# Reading an antibody interface, swap by swap

Our target is a LuxR C-terminal-related transcriptional regulator from Cytophagales, possibly just one domain of it: MRKIKEEVVLTSREKEVLGLILKEFTAREIADKLFIAQSTVETHRKNLIHKTGVRNTMGLVKYGVEHGF

Our starting binder is an antibody Fv: VH: EVQLQQPGPVLVKPGPSVKISCKASGFTFTEYVIHWVKQSHGKSLEWIGLVNLKDLETYYNQQFKGKATLTVDTSSSTAYMDLNSLTSEDSAVYYCTRIKSGSQYMDVWGTGTTVTVSS VL: QIVLTQSPALMAASPGEKVTITCSVSSSVSTEYFHWYQQKSETSPKPWIYGASNLASGVPVRFSGSGSGTSYSLTISSMEAEDAATYYCQQKRGHQLTFGGGTKLEIK

Computed backbone of the complex, before any changes:
């Protein structure tokens, strides 16, 4: 089964984190806003990169703009 | 209707523990962070700690570490606070309250539970 | 630990008077993380002003909030009997929250 055919399914927390990345908040600021650890924010960022197939955070910004986040 | 229901007043003896429930209704429980607040005899409010219902993380006011334990039962939409080693200094009204994930203020407060530790 | 100091602790105002309650914070906090709550006798606190200056749902427009950094205030442009209550400021830094000691506002 090809992974490209699977829909990108972001968790509600991943969507929240992506939205805050687009607003240029740092990982620490995101952690503060969501009441989670900074390491948890970094885990969500890594999962976002994996699920969307982008290379880095700049790619996440482009992805988020293109998909209406 | 959005509610955080707590038990009515409790009278307890010094030494053992008490467990206070906070039953949520009328909203998606996991979209919120539950905080606990102590109000000593009609005066100061003290933040005890929080439980994040989505990420299952907890954070405590250092003054309440070892005194309070925060847990949650997601299947019943209920948060709990356990107060151990009770003394008269624990006599207070205890509130649970919620903050929506991404929000910064406590928008709904529980009904409050008055704990009286008999001397 | 961040300490919030409210002033005055107790005050009274006649109907129609302007009321100002202050909250001093021991070190600078972001306005986004600064809030006011109202508590009437025998009831739970209610959100009143959030993010220093935004009125919570149902709060009369005679209320306003201002401030930044270490100095914040809550103002009632014209006191009403229903405004008699205790007002608490609150701040957040990281995951730690603290409250002010409260200002009890009575009607004359």
């Amino acid at each position: 089964m090809r992974k490209i055919k699977e829909e990108v399914v972001l968790t509600s927390r991943e969507k929240e984190v992506l939205g805050l990345i687009l607003k240029e908040f740092t990982a620490r600021e995101i952690a503060d806003k969501l009441f989670i650890a900074q390491s948890t924010v970094e885990t969500h960022r890594k999962n976002l990169i994996h699920k969307t197939g982008v290379r880095n955070t700049m790619g996440l910004v482009k992805y988020g703009v293109e998909h209406g986040f | 209707e959005v509610q955080l229901q707590q038990p009515g007043p409790v009278l307890v003896k010094p030494g053992p523990s008490v467990k206070i429930s906070c039953k949520a209704s009328g909203f998606t429980f996991t979209e919120y962070v539950i905080h606990w607040v102590k109000q000593s005899h009609g005066k100061s409010l003290e933040w005890i700690g929080l439980v994040n219902l989505k990420d299952l993380e907890t954070y405590y006011n250092q003054q309440f570490k070892g005194k309070a334990t925060l847990t949650v039962d997601t299947s019943s939409s209920t948060a709990y606070m356990d107060l151990n080693s009770l003394t008269s200094e624990d006599s207070a009204v205890y509130y649970c309250t919620r903050i929506k994930s991404g929000s910064q203020y406590m928008d709904v407060w529980g009904t409050g539970t008055t704990v009286t530790v008999s001397s | 630990q961040i300490v919030l100091t409210q002033s005055p602790a107790l005050m009274a105002a006649s109907p129609g008077e302007k009321v100002t309650i202050t909250c001093s914070v021991s070190s600078s906090v972001s306005t986004e993380y600064f809030h006011w709550y109202q508590q009437k006798s025998e009831t739970s606190p209610k959100p009143w002003i959030y993010g220093a200056s935004n009125l919570a749902s149902g709060v009369p427009v005679r209320f306003s909030g201002s401030g930044s950094g270490t100095s914040y205030s809550l103002t009632i442009s014209s006191m009403e009997a229903e405004d008699a209550a205790t007002y608490y400021c609150q701040q957040k830094r990281g995951h730690q929250l603290t409250f002010g000691g409260g200002t009890k506002l009575e009607i004359k």

Residues are numbered sequentially along each chain. Binder residues carry VH or VL, and the rest belong to the target. Every structure and outcome here comes from computation rather than experiment.

Let's look at the site. A target loop presents Phe35, Ile36 and Ala37, and both antibody chains gather around Phe35. The flanking helices offer polar partners: Ser12, Arg13, Glu16, Thr40 and His44 face VH, while Asp32 and Lys33 meet VL. Each trial modifies the best design so far, which we call the reference.

## Trial 1: VH K54Y

VH Lys54, in CDR-H2, hydrogen-bonds to Ser12, forms a salt bridge with Glu16 and lies against the like-charged Arg13.

The swap is predicted to destabilize the complex severely. No reliable binding pose emerges. Perhaps a rigid ring fits poorly where a flexible chain lay. We keep the starting design.

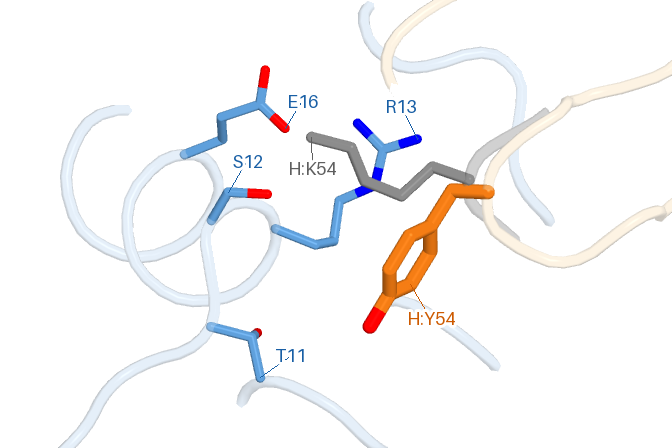
VH K54Y, overlaid on the earlier pose near Thr11, Ser12, Arg13 and Glu16, with the old side chain gray, the new one orange and target residues blue. Each close-up shows one of several predicted models, with close polar atoms joined by dashes; the text goes by what most predictions agree on, which may be fewer bonds.

## Trial 2: VH V33I + VL H95F + VL L97M

VH Val33 rests on Phe35, which VL Leu97 only grazes. VL His95 contacts Phe35 and Ile36 and hydrogen-bonds to the Ile36 backbone.

Predicted binding is roughly preserved. The antibody shifts, however: VL Phe95 meets Glu24, Met58 and Val61, VH Ile33 brushes Glu24, and VL Met97 finds no lasting partner. New hydrophobic contacts may offset the old ones. The reference stays.

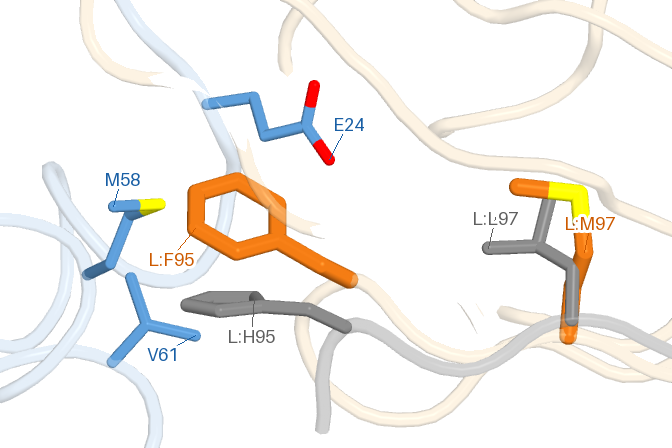
VL H95F + VL L97M near Glu24, Met58 and Val61, with the old binder overlaid on the new pose.

## Trial 3: VH E57F + VH S101Y + VL K92D

VH Glu57 touches Ile36 and hydrogen-bonds to Thr40 and the Ala37 backbone. VH Ser101 bonds to Arg13. VL Lys92 lies on Phe35 and bonds to the Asp32 backbone.

Modelled binding worsens, and the pose becomes uncertain. Lost hydrogen bonds, added bulk or a new acid near Asp32 could each be responsible. We discard all three.

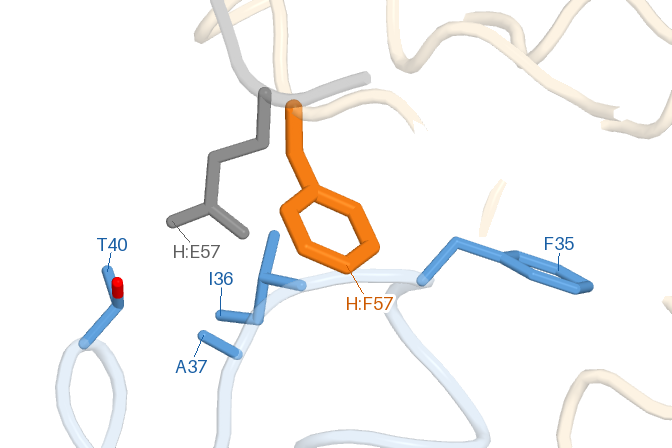
VH E57F near Phe35, Ile36, Ala37 and Thr40.

## Trial 4: VH I99T

VH Ile99, in CDR-H3, sits against Phe35.

Once the swap is made, the predicted interaction is greatly strengthened. VH Thr99 still touches Phe35, and VH Gln104 gains a hydrogen bond to the Lys33 backbone. The smaller side chain may let CDR-H3 settle more snugly. This becomes the reference.

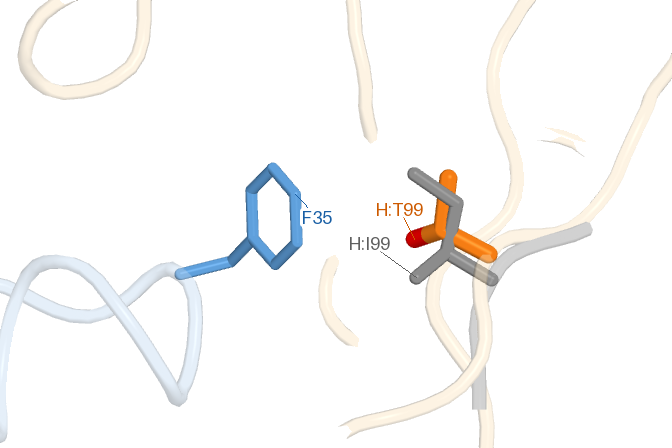
VH I99T beside Phe35.

## Trial 5: VL Y33H

VL Tyr33, in CDR-L1, leans on Asp32.

The computed complex is strongly destabilized, with no dependable pose. Histidine's smaller ring may fail to fill the space, though we have no contacts to confirm that. The tyrosine stays.

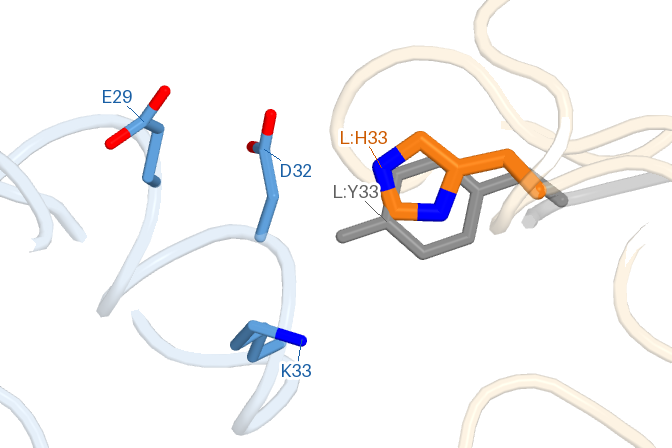
VL Y33H near Glu29, Asp32 and Lys33.

## Trial 6: VH D55E

VH Asp55, in CDR-H2, forms a salt bridge with Arg13, hydrogen-bonds to His44 and touches Ile36 and Thr40.

The expected consequence is stronger binding. VH Glu55 keeps all those partners, while VH Asn52 loses a bond to the Phe35 backbone. The contacts don't explain the gain, although a longer acid might reach its partners with less strain. We carry it forward.

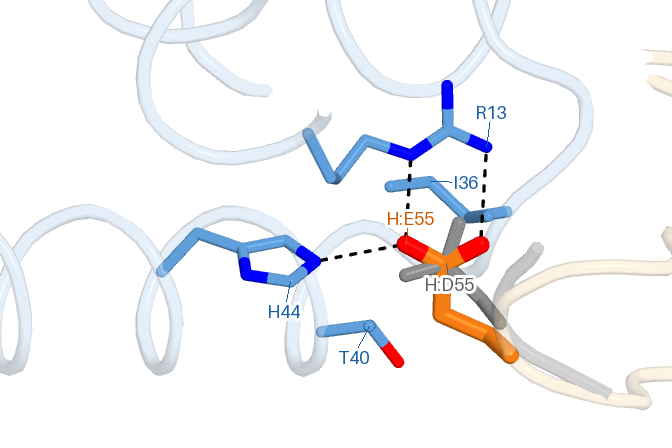
VH D55E among Arg13, Ile36, Thr40 and His44.

## Trial 7: VH H35R

VH His35, in CDR-H1, is another neighbor of Phe35.

Predicted binding worsens. VH Arg35 still meets the ring, as do VH Thr99 and VH Gln104, but VH Ser101 loses a hydrogen bond it has been making to Glu16. A long, charged side chain is probably awkward in this pocket. We keep the histidine.

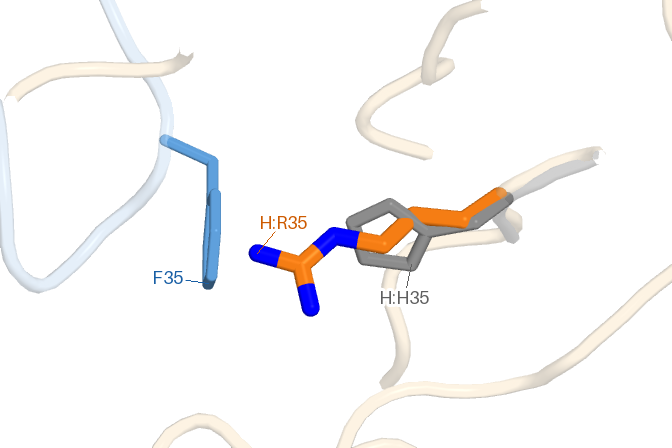
VH H35R beside Phe35.

## Trial 8: VH K54F + VH E55D + VL H95F

VH Lys54 now contacts Ser12 and Arg13, VH Glu55 links Arg13 and His44, and VL His95 holds Phe35 and Ile36.

With these swaps, the modelled interaction is badly undermined, and no convincing pose remains. The set undoes trial 6 and echoes trial 1's ring, but we cannot apportion the loss. The reference stands.

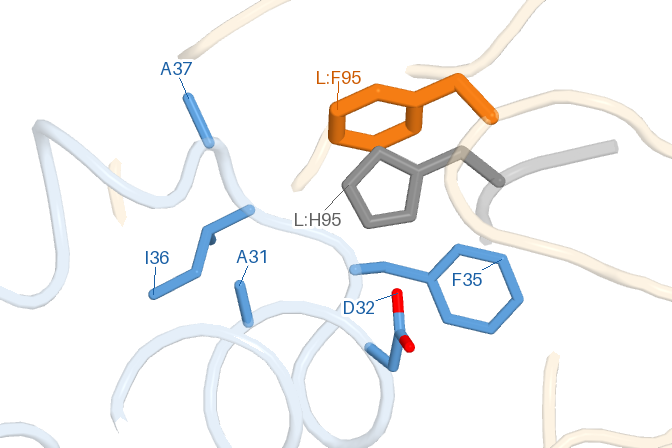
VL H95F near Ala31, Asp32, Phe35, Ile36 and Ala37.

## Trial 9: VH K54Q

Again we take VH Lys54, bonded to Ser12 and lying along Arg13.

The swap leaves the complex about as stable in the prediction. VH Gln54 still lies on Arg13 but drops the Ser12 bond, and VH Glu55 loses some contact with Arg13. Relief of charge repulsion may balance those losses, so the positive charge seems dispensable. Without a gain, lysine stays.

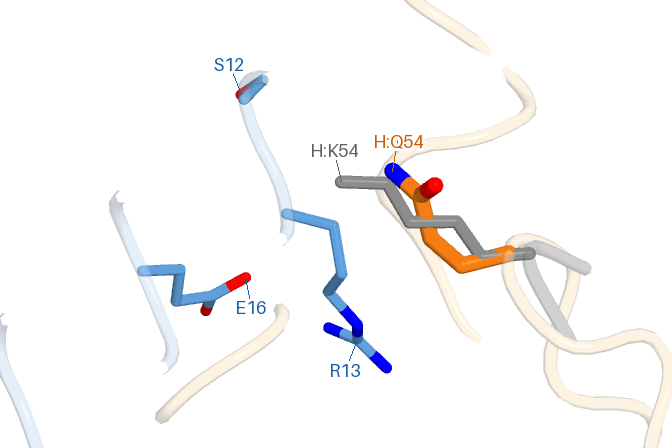
VH K54Q near Ser12, Arg13 and Glu16.

## Trial 10: VH L50V + VH G102D + VL H95K

VH Leu50 touches Phe35, and VH Gly102 makes a backbone-to-backbone hydrogen bond with Lys33. VL His95, in CDR-L3, contacts Phe35 and Ile36.

The computed consequence is strengthened binding. VL Lys95 keeps the histidine's contacts and adds a salt bridge with Asp32. VH Val50 stays on Phe35, while VH Asp102 has no stable partner. VH Tyr59 gains packing against Phe35 and Ile36, and VL Tyr33 bonds to Lys33. The salt bridge is an appealing explanation, but these swaps come together. All three enter the reference.

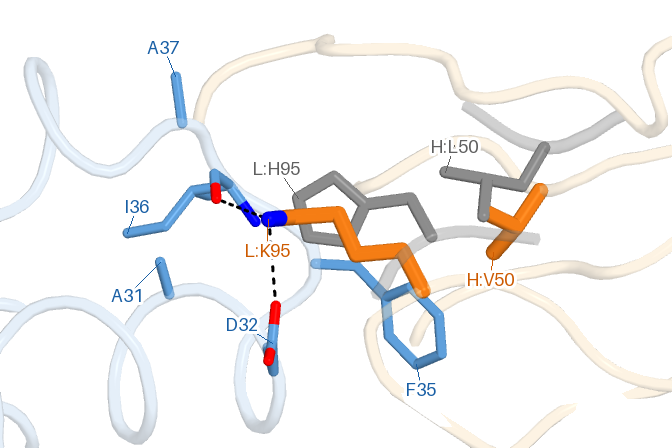
VL H95K + VH L50V near Ala31, Asp32, Phe35, Ile36 and Ala37.

## Trial 11: VH K54Y + VH E55D + VH E57Q

These CDR-H2 residues span the site: VH Lys54 reaches Ser12, VH Glu55 reaches Arg13 and His44, and VH Glu57 reaches Ala37 and Thr40.

Binding is predicted to worsen. Yet VH Tyr54 is accommodated this time, bonding to Thr11, and VH Gln57 keeps the glutamate's contacts. VH Asp55 retains its salt bridge but no longer touches Thr40, and VH Asn52 picks up Arg13 and Ile36. Trials 1 and 6 make positions 54 and 55 the suspects. We keep none of these.

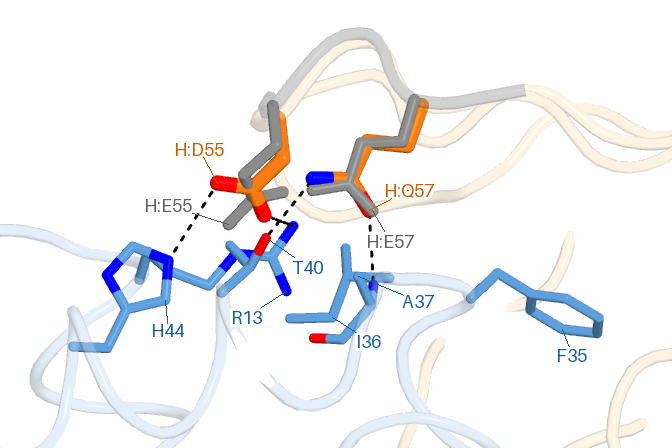
VH E55D + VH E57Q near Arg13, Phe35, Ile36, Ala37, Thr40 and His44.

## Trial 12: VH N52F

VH Asn52, in CDR-H2, now only skims Arg13, Leu34, Phe35 and Ile36.

After the swap, the expected interaction is severely undermined, with no trustworthy pose. Light contact need not mean spare room, and the ring probably crowds the target loop. Asparagine stays.

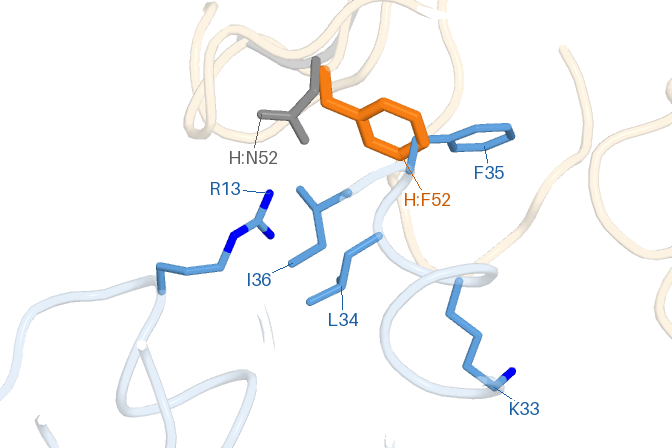
VH N52F, overlaid on the earlier pose near Arg13, Lys33, Leu34, Phe35 and Ile36.

## Trial 13: VH E57M + VL Y33F + VL K95L

All three old residues make polar contacts: VH Glu57 with Ala37 and Thr40, VL Tyr33 with Lys33, and VL Lys95 with Asp32 and the Ile36 backbone.

The modelled complex is greatly destabilized. VH Met57 hardly reaches Thr40, VL Phe33 merely rests on Asp32 and Lys33, and VL Leu95 lies along the loop. VH Val33 and VH Tyr59 lose Phe35. New bonds from VL Lys92 to Asp32 and VH Asn52 to Arg13 apparently cannot replace the lost network. The reference is unchanged.

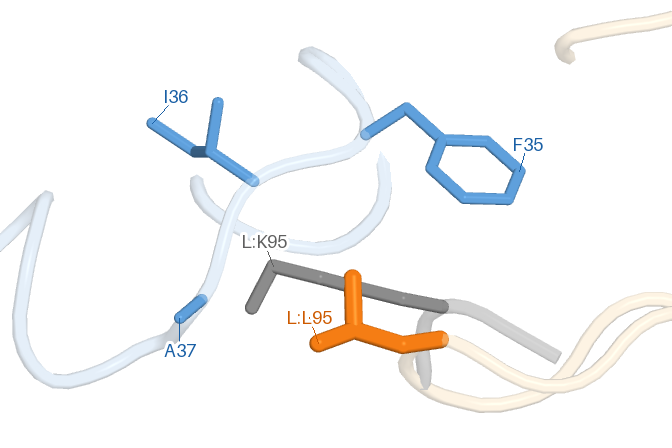
VL K95L near Phe35, Ile36 and Ala37, with the old binder overlaid on the new pose.

## Trial 14: VL K95F

VL Lys95 lies against Phe35 and Ile36, bonds to the Ile36 backbone and pairs with Asp32.

The predicted consequence is weaker binding. VL Phe95 touches Ala31, Phe35 and Ile36 but makes neither polar bond. VH Tyr59 also loses Phe35, and VL Tyr33 loses its bond to Lys33. This single swap suggests that, in this pose, packing alone cannot match the lysine, which we keep.

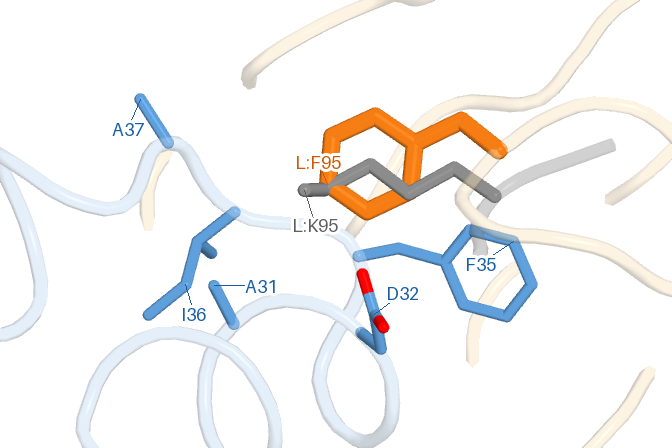
VL K95F near Ala31, Asp32, Phe35, Ile36 and Ala37.

## Trial 15: VH V33P

VH Val33, in CDR-H1, borders Phe35.

Computed binding holds about level. VH Pro33 makes the same contact, so a compact nonpolar side chain seems sufficient. The reference keeps its valine.

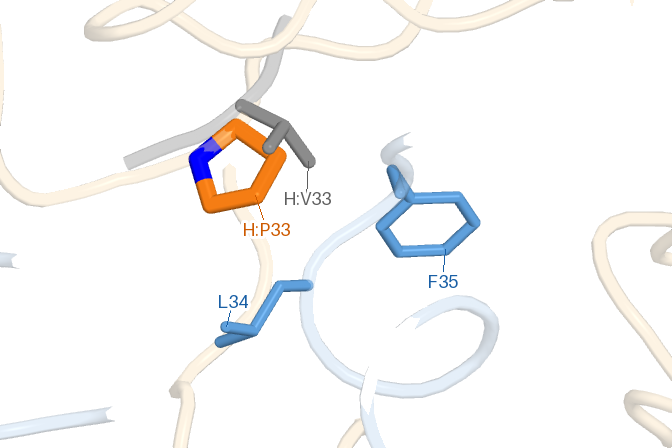
VH V33P near Leu34 and Phe35.

## What this target wants

The best design comes from trial 10 and carries VH L50V + VH D55E + VH I99T + VH G102D + VL H95K. It has a confidently modelled interface and is predicted to bind far better than the start.

Here is its sequence: VH: EVQLQQPGPVLVKPGPSVKISCKASGFTFTEYVIHWVKQSHGKSLEWIGVVNLKELETYYNQQFKGKATLTVDTSSSTAYMDLNSLTSEDSAVYYCTRTKSDSQYMDVWGTGTTVTVSS VL: QIVLTQSPALMAASPGEKVTITCSVSSSVSTEYFHWYQQKSETSPKPWIYGASNLASGVPVRFSGSGSGTSYSLTISSMEAEDAATYYCQQKRGKQLTFGGGTKLEIK

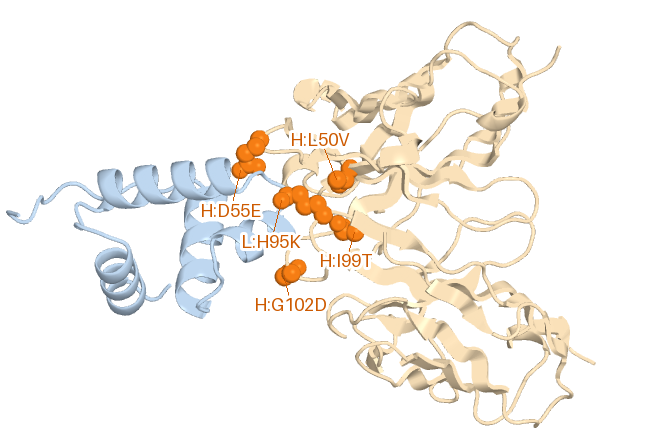
The whole final complex, with the target pale blue, the binder pale orange and side chains that differ from the start as orange spheres.

The predictions favor enclosing Phe35 with modest side chains: valine or proline at VH 33, histidine at VH 35, valine or leucine at VH 50, and especially threonine over isoleucine at VH 99. VH Tyr59, VL Lys92 and VL Leu97 complete that enclosure.

Around it, they favor matched polar partners. VH Glu55 serves Arg13 and His44, VH 57 bonds to Ala37 and Thr40, and VH Ser101 reaches Glu16. VL Lys95 pairs with Asp32 while holding the Ile36 backbone, and VL Glu32, VL Tyr33 and VH Gln104 engage Lys33. At VH 54, flexible lysine or glutamine will do.

They disfavor aromatic rings at VH 52 and VH 54, arginine at VH 35, histidine at VL 33, and trading the rim's hydrogen bonds and salt bridges for hydrophobic contact alone.